User: A glutamate sits on a strand of my target, the protein component of ribonuclease P from Bacteroidota, just past a helix. How does this antibody Fv meet it?

Target: MNSQHLPKNMRVRGLKAVHTLFDLGESFFIHPFRVVYVYRGGESLQPVRLLVSVSRRNFRRAVDRNVLKRRIKEGWRKNIGPETEKLKNMDVGLIYVSKKIEQYSSIEDKIIQIIERLNHLNEGSQ

Starting design: VH: EVKLVESEGGLVQPGSSMKFSCTASGFKFSWFSMAWVRQVPGKGLEWVANIKEEGGDTDYLDSLKSRFIISRDNAKNILYLQMSSLKSEDTATYYCARVQNTGSMYYWGQGTTLTVSS VL: DIVMTQSQKFMSTSVGDRVSVTCKASQNVGYSVAWYQQKPGQSPKALIYSALMRLSGVPDRFTGSGSGTDFTLTINNVQSEDLAYFCQQGHSSPWTFGGGTKLEIK

Computed backbone of the complex, before any changes:
């Protein structure tokens, strides 16, 4: 697989995958995020996939939601790399639960903490 | 590698007390609720107690609540089960387990056997 | 208390077979069911969480299904070992287990 074509396979897409993630997944909190995750199963190593959710209830204006989604996705992209090999075969949802539009640096700091926690869960490792 | 290692079991008489410990490594102990589950040989599994991450919230099988105390030391990564007024019905293999937010127990210790016999 | 019933205590089977282990909850538990495998003399090993989800590293020959009150663990290509399987609900305290189903391999 050529590494320059990874972006499509790093996003959670489809109603079944979204339902699995939000309704069946494990979870934890690192404010301002509720983090949900599942392992896809199998022995084949596939890249981690991300879904970002910002509630219309908390942010009625689409521009505000899009700013948050962009900041969250950028923080994620910058911090996913070779050191996150243990996140393979995971689907991850980042649910933004704060009613404030946090600054990028604050968002990125929490995303780094989330990635560290996900990397140390050791689920499926023997 | 996640490891949960229970302390050595024993043979005790009815009415005795016993304390098990479970040493955790390979994960951030303070991130997870922990539980004790017991098994009589050849029979099913029975949840005994669980304790939340911070150690303040505990829950017990009602029949054991007056005699068993679950606790944890997050600085030492140790889970404890204090058992008092032991009865022959308490004879079992005791497992410590890491509890996930879904209520599943992903990782189990090797187990430690308590025998209560006169 | 929610009673988890595994009506078949023993199941005879052969290597390579497909078997289904069933579990019935006395109340609706949604998807809050886990399945465990136990070899003689060993501790339980988690296979399935949330009724449907394999833990990472669990072979895809294990499949969980069901919701509400009726749950099934399907095992394809049964291996040549005596193994027991337990269901467990995590919906309500006290968390309760089924009585177990032991596969007898012939």
């Amino acid at each position: 697989m050529n590494s320059q074509h990874l972006p499509k396979n790093m996003r959670v897409r489809g109603l079944k995958a979204v339902h699995t993630l939000f309704d069946l997944g494990e979870s934890f909190f690192i404010h301002p995020f509720r983090v949900v995750y599942v392992y896809r199963g199998g022995e084949s190593l596939q890249p981690v996939r991300l879904l970002v959710s910002v509630s219309r209830r908390n942010f009625r204006r689409a521009v505000d939601r899009n700013v948050l989604k962009r900041r969250i996705k950028e923080g994620w992209r910058k911090n996913i790399g070779p050191e996150t090999e243990k996140l393979k075969n995971m689907d991850v949802g980042l649910i933004y639960v704060s009613k404030k539009i946090e600054q990028y640096s604050s968002i990125e700091d929490k995303i780094i903490q989330i990635i560290e926690r996900l990397n140390h869960l050791n689920e499926g490792s023997q | 590698e996640v490891k949960l290692v229970e302390s050595e079991g024993g043979l005790v008489q009815p009415g005795s007390s016993m304390k098990f410990s479970c040493t955790a490594s390979g994960f951030k102990f303070s991130w997870f609720s922990m539980a004790w589950v017991r098994q009589v040989p050849g029979k099913g599994l029975e949840w005994v107690a669980n304790i939340k991450e911070e150690g303040g919230d505990t829950d017990y099988l009602d029949s054991l609540k007056s005699r068993f105390i679950i606790s944890r030391d997050n600085a030492k990564n140790i889970l404890y089960l204090q058992m008092s007024s032991l009865k022959s019905e308490d004879t079992a293999t005791y497992y410590c387990a890491r509890v996930q937010n879904t209520g599943s127990m992903y990782y189990w210790g090797q187990g430690t056997t308590l025998t209560v016999s006169s | 208390d929610i009673v988890m019933t595994q009506s078949q205590k023993f199941m005879s089977t052969s290597v390579g077979d497909r078997v289904s282990v069933t579990c019935k909850a006395s109340q609706n538990v949604g998807y809050s069911v886990a399945w465990y495998q136990q070899k003689p003399g060993q501790s339980p090993k988690a296979l399935i969480y949330s009724a449907l989800m394999r833990l990472s590293g669990v072979p895809d020959r294990f499949t969980g299904s069901g919701s509400g009150t009726d749950f099934t663990l399907t095992i394809n290509n049964v291996q040549s070992e005596d193994l027991a399987y337990f269901c467990q609900q995590g919906h309500s305290s006290p968390w309760t287990f089924g009585g177990g189903t032991k596969l007898e391999i012939k």

Advisor: All structures and mutation effects here are computed, not measured. Numbering runs sequentially along the target, heavy chain (HC) and light chain (LC). That glutamate, target Glu26, faces CDR-H3. Nearby, LC side chains surround target Leu24, while CDR-H1 lies against the target's C-terminal stretch, from Arg117 onward.

User: Would HC W31Y make binding worse or better?

Advisor: Much worse, by prediction. HC Trp31, in CDR-H1, rests against target Arg117 and His120. With tyrosine, no reliable binding arrangement emerges. The smaller ring may cover those side chains too poorly.

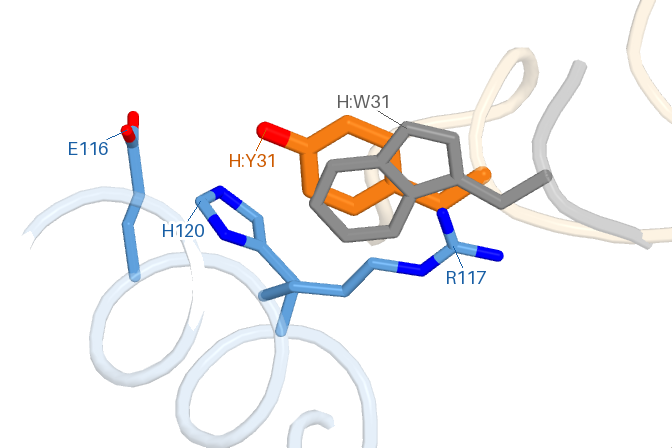
HC W31Y beside target Glu116, Arg117 and His120, with the old side chain gray, the new one orange and target residues blue. Here and below, any dashes link polar atoms that lie close in one sampled model; the description keeps to bonds found in a majority of the models.

User: Is HC G26Y with HC T102N and LC S50D an improvement over the parent, the best design so far?

Advisor: No, it is a large predicted setback. In the parent, the HC Gly26 backbone hydrogen-bonds to target Asn122, HC Thr102 to target Glu26, and LC Ser50 to the target Leu24 backbone. The variant has no dependable placement. Aspartate might repel Glu26, but no mutation can be singled out.

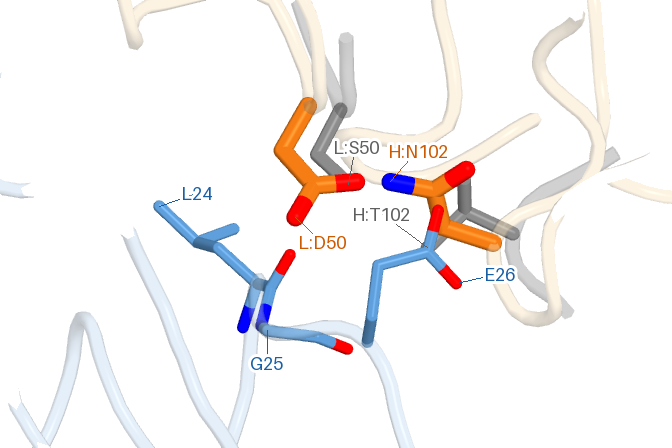
HC T102N and LC S50D, overlaid on the parent's pose, near target Leu24, Gly25 and Glu26.

User: Does combining HC W31Y, HC Q100R and LC M53Q loosen the hold?

Advisor: Yes, the predicted hold is far weaker. HC Gln100 originally lies against target Glu26, and LC Met53 against target Thr20, Leu24 and Val38. The new contacts are uncertain. Since W31Y is damaging alone, this says little about its companions.

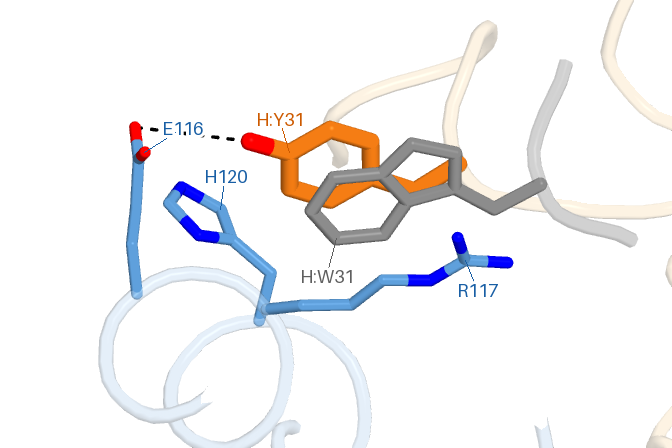
HC W31Y with target Glu116, Arg117 and His120.

User: Would HC T102R alone hurt or help?

Advisor: It is predicted to hurt badly. Thr102, in CDR-H3, hydrogen-bonds to target Glu26 through both backbone and side chain. Arginine offers a complementary charge, yet no convincing complex forms. Perhaps the loop, as it stands, cannot accommodate its length.

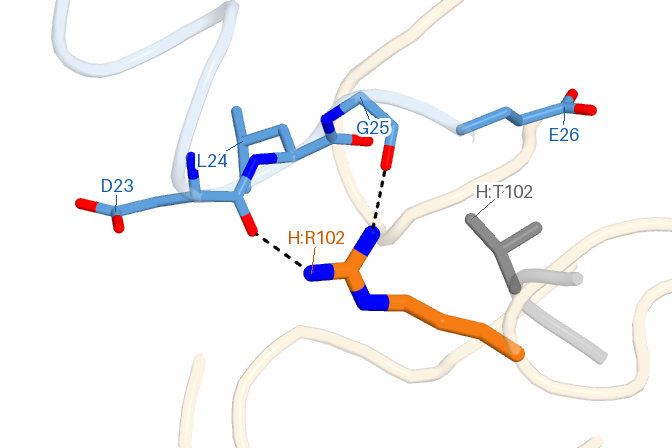
HC T102R near target Asp23, Leu24, Gly25 and Glu26.

User: Does LC R54K improve on the parent?

Advisor: No, it falls far behind in the prediction. LC Arg54, in CDR-L2, only grazes target Tyr39, and lysine keeps its charge, yet the placement becomes unreliable. The contacts don't explain this.

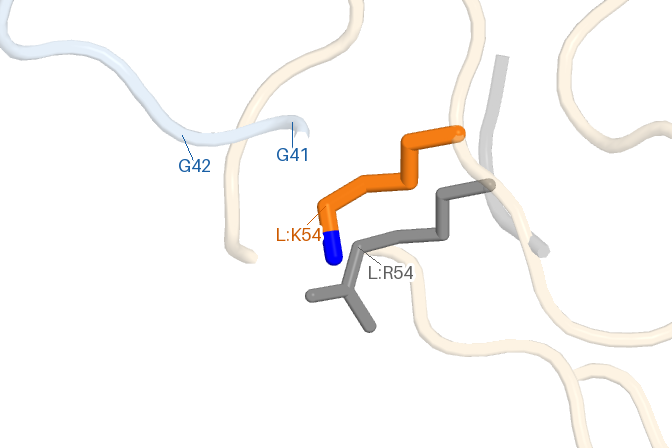
LC R54K near target Gly41 and Gly42.

User: Do HC W31Y and HC T102R together weaken the grip?

Advisor: Yes, the modelled grip is much weaker, with no settled pose. The pair alters both the packing on target Arg117 and His120 and the bonding to target Glu26, and neither mutation rescues the other.

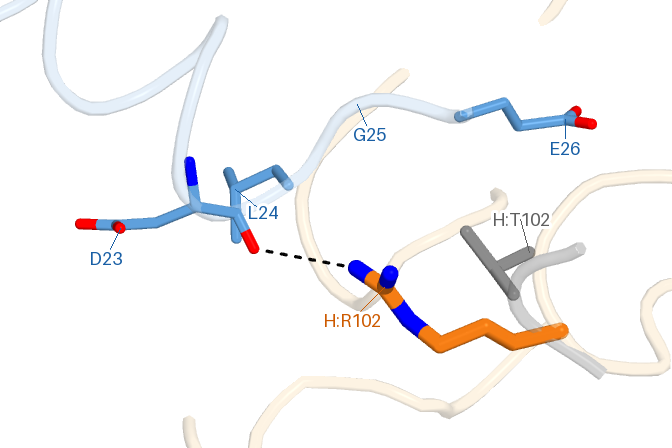
HC T102R beside target Asp23, Leu24, Gly25 and Glu26.

User: Worse or better with HC W31S, LC M53L and LC S56R?

Advisor: Far worse, as computed, and the arrangement is uncertain. Serine removes the HC Trp31 ring, leucine reshapes the LC contact with target Leu24, and arginine replaces the small LC Ser56 beside target Tyr39 and Glu123. Losing the ring is a plausible cause, though this step doesn't isolate it.

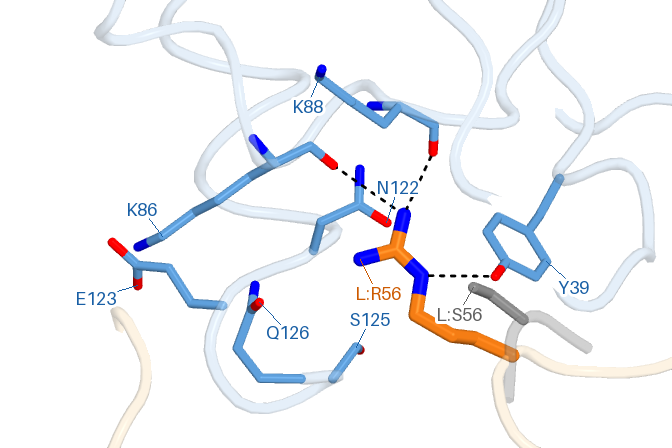
LC S56R amid target Tyr39, Lys86, Lys88, Asn122, Glu123, Ser125 and Gln126.

User: Is HC Q100N with HC N101S and HC T102R an advance?

Advisor: Yes, a predicted improvement, and it becomes the parent. HC Asn100 still rests on target Glu26. HC Ser101 hydrogen-bonds to the target Ser27 backbone, where asparagine bonded to Ser27 and Glu26. HC Arg102 gives up threonine's Glu26 contacts, bonding to the backbone of target Asp23 and Gly25 and lying against Leu24. The LC gains target His19 but loses packing on Val38 and Tyr39.

Arginine suits the exposed carbonyls at a helix end. Since it fares badly alone, its shortened neighbours may let it reach them, but the credit belongs to the set.

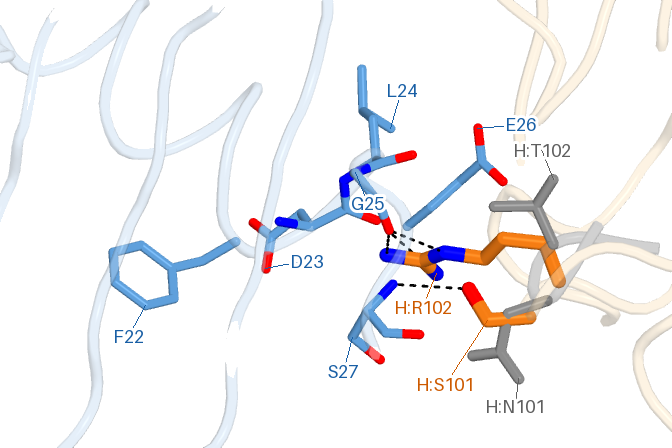
HC T102R and N101S with target Phe22 through Ser27.

User: Does LC M53Q now reduce the hold?

Advisor: No, the predicted hold becomes firmer, and this is carried forward. Methionine touches target Thr20 and Leu24. Glutamine keeps Leu24 and hydrogen-bonds to the target Tyr39 backbone, so a similar length with a polar tip seems useful here. HC Arg102 also reaches the target Phe22 backbone, and LC Tyr31 trades target His19 for Asp23.

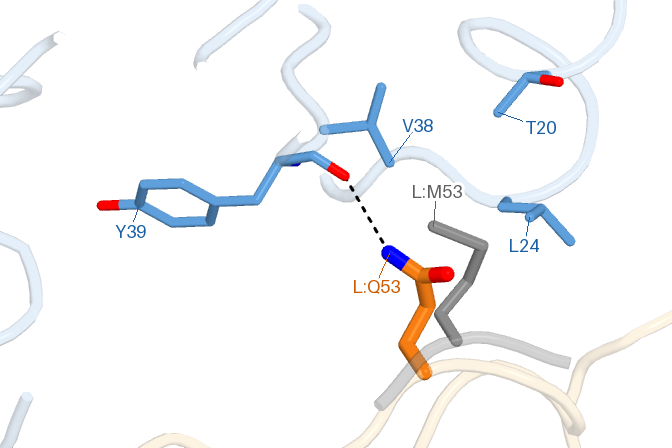
LC M53Q among target Thr20, Leu24, Val38 and Tyr39.

User: Would HC N100H be worse or better?

Advisor: Much worse, in the model. HC Asn100 now hydrogen-bonds to target Glu26 as well as packing against it. Histidine leaves no trustworthy pose, possibly because its rigid ring cannot reproduce the amide's geometry.

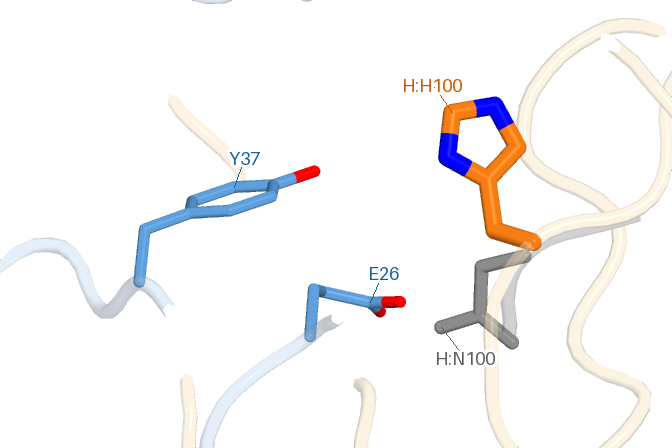
HC N100H near target Glu26 and Tyr37.

User: Do HC R98K, HC R102E and LC S50R together beat the parent?

Advisor: No, they are expected to do far worse, without a credible complex. HC Arg98 only brushes target Leu121 and Asn122. However, glutamate at HC 102 cannot donate arginine's hydrogen bonds to backbone carbonyls, and arginine at LC 50 may crowd target Leu24. Any of the three could contribute.

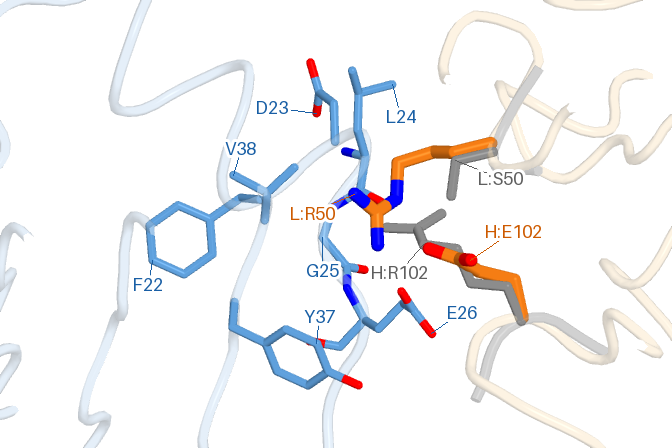
HC R102E and LC S50R, overlaid on the parent's pose, with target Phe22 through Glu26, Tyr37 and Val38.

User: Does HC Y106Q weaken the hold?

Advisor: No, it is predicted to strengthen it, giving a new parent. HC Tyr106, in CDR-H3, hydrogen-bonds to and packs against target Glu26, whereas glutamine hardly reaches it. The contacts don't account for the gain, though removing the ring might ease crowding.

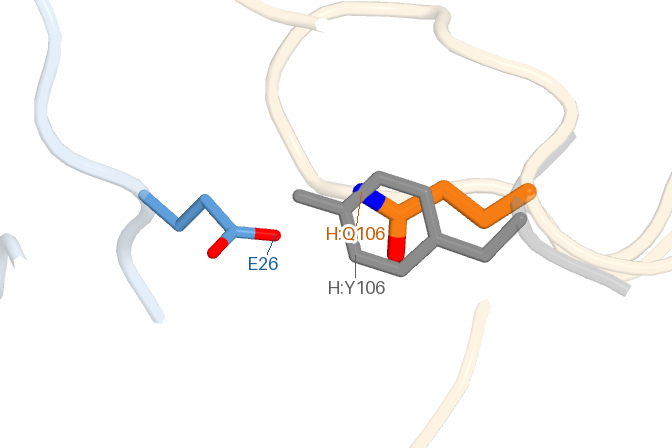
HC Y106Q beside target Glu26.

User: Would LC S50K hurt or help?

Advisor: It hurts greatly in the prediction. Lysine keeps serine's hydrogen bond to the target Leu24 backbone and adds a salt bridge to target Glu26, but the binder shifts. HC Ser101 gains contact with Glu26, while LC Tyr31, Tyr49 and Leu52 lose their packing on target Asp23, Glu26 and Leu24, respectively. The charge pair apparently cannot repay that lost fit.

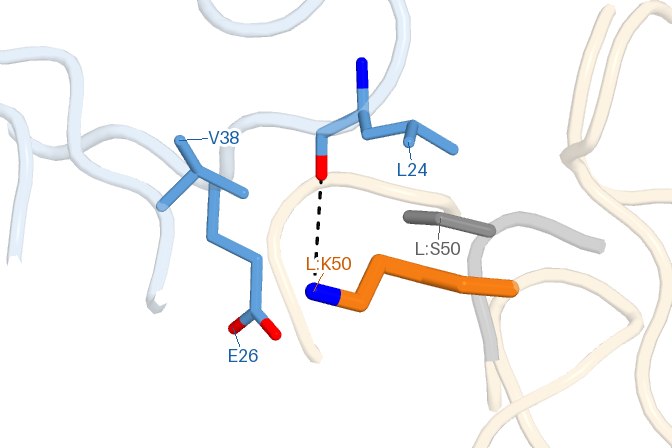
LC S50K with target Leu24, Glu26 and Val38.

User: Is HC G26Q with HC K28N an improvement?

Advisor: Yes, a computed improvement, and both are kept. In CDR-H1, Gly26 skims target Glu123 and Gly124, and Lys28 has no consistent contact. The new amides only brush the target's tail, between Asn122 and Ser125. Elsewhere, HC Arg98 gains hydrogen bonds to target Asn122 and the Leu121 backbone, and HC Gln106 bonds to target Glu26. The pair may therefore act indirectly, by settling the interface.

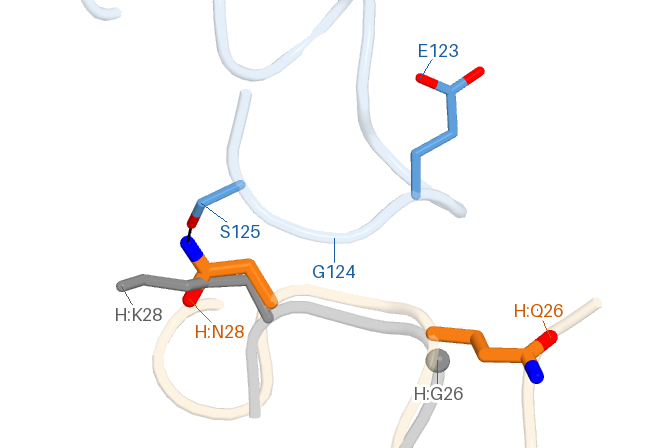
HC G26Q and K28N near target Glu123, Gly124 and Ser125.

User: Does HC S101A reduce the hold?

Advisor: Yes, the predicted hold drops sharply, so the parent stays. Alanine still touches target Ser27 but loses serine's hydrogen bond to its backbone. HC Gln106 and LC Tyr49 also lose their bonds to target Glu26, suggesting that the hydroxyl helps position the surrounding network.

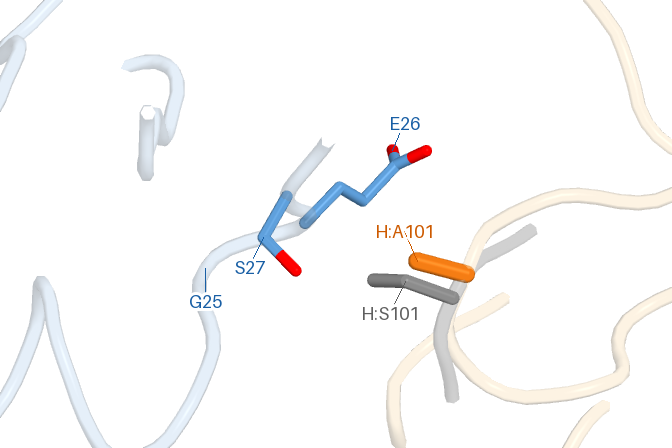
HC S101A beside target Gly25, Glu26 and Ser27.

User: Which design comes out best?

Advisor: The one carrying HC G26Q, K28N, Q100N, N101S, T102R and Y106Q, plus LC M53Q. It is predicted to bind far better than the start, with a confidently modelled interface.

Final design: VH: EVKLVESEGGLVQPGSSMKFSCTASQFNFSWFSMAWVRQVPGKGLEWVANIKEEGGDTDYLDSLKSRFIISRDNAKNILYLQMSSLKSEDTATYYCARVNSRGSMQYWGQGTTLTVSS VL: DIVMTQSQKFMSTSVGDRVSVTCKASQNVGYSVAWYQQKPGQSPKALIYSALQRLSGVPDRFTGSGSGTDFTLTINNVQSEDLAYFCQQGHSSPWTFGGGTKLEIK

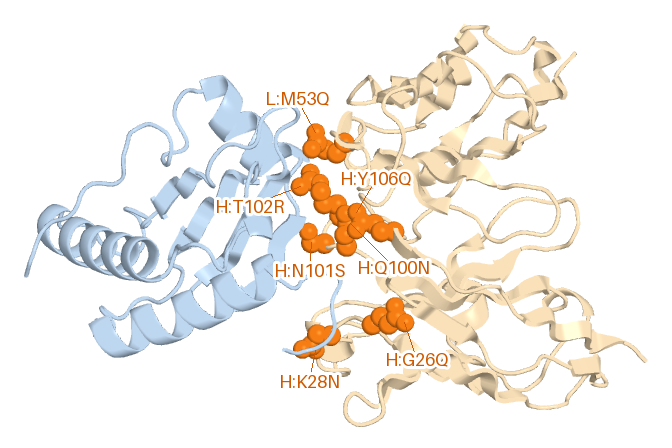
The whole final complex, with the target pale blue, the binder pale orange and side chains that differ from the start as orange spheres.

User: What does this target want from a binder?

Advisor: The predictions favor neutral hydrogen-bond donors around target Glu26: HC Asn100, HC Gln106 and LC Tyr49. They favor a small hydroxyl at HC 101 for the Ser27 backbone, and arginine at HC 102, alongside Asn100 and Ser101, for the Asp23 and Gly25 backbone. Target Leu24 is enclosed by LC Tyr31, Leu52, a small Ser50, and Gln53, whose polar tip reaches the Tyr39 backbone.

At the C-terminal patch, they favor the broad ring of HC Trp31 against target Arg117 and His120, with HC Phe32 on Leu121 and HC Arg98 and Tyr107 bonding to Asn122. They argue against shrinking HC Trp31, putting histidine at HC 100, removing the HC 101 hydroxyl, swapping LC Arg54 for lysine, or pursuing a salt bridge from LC 50 at the expense of packing.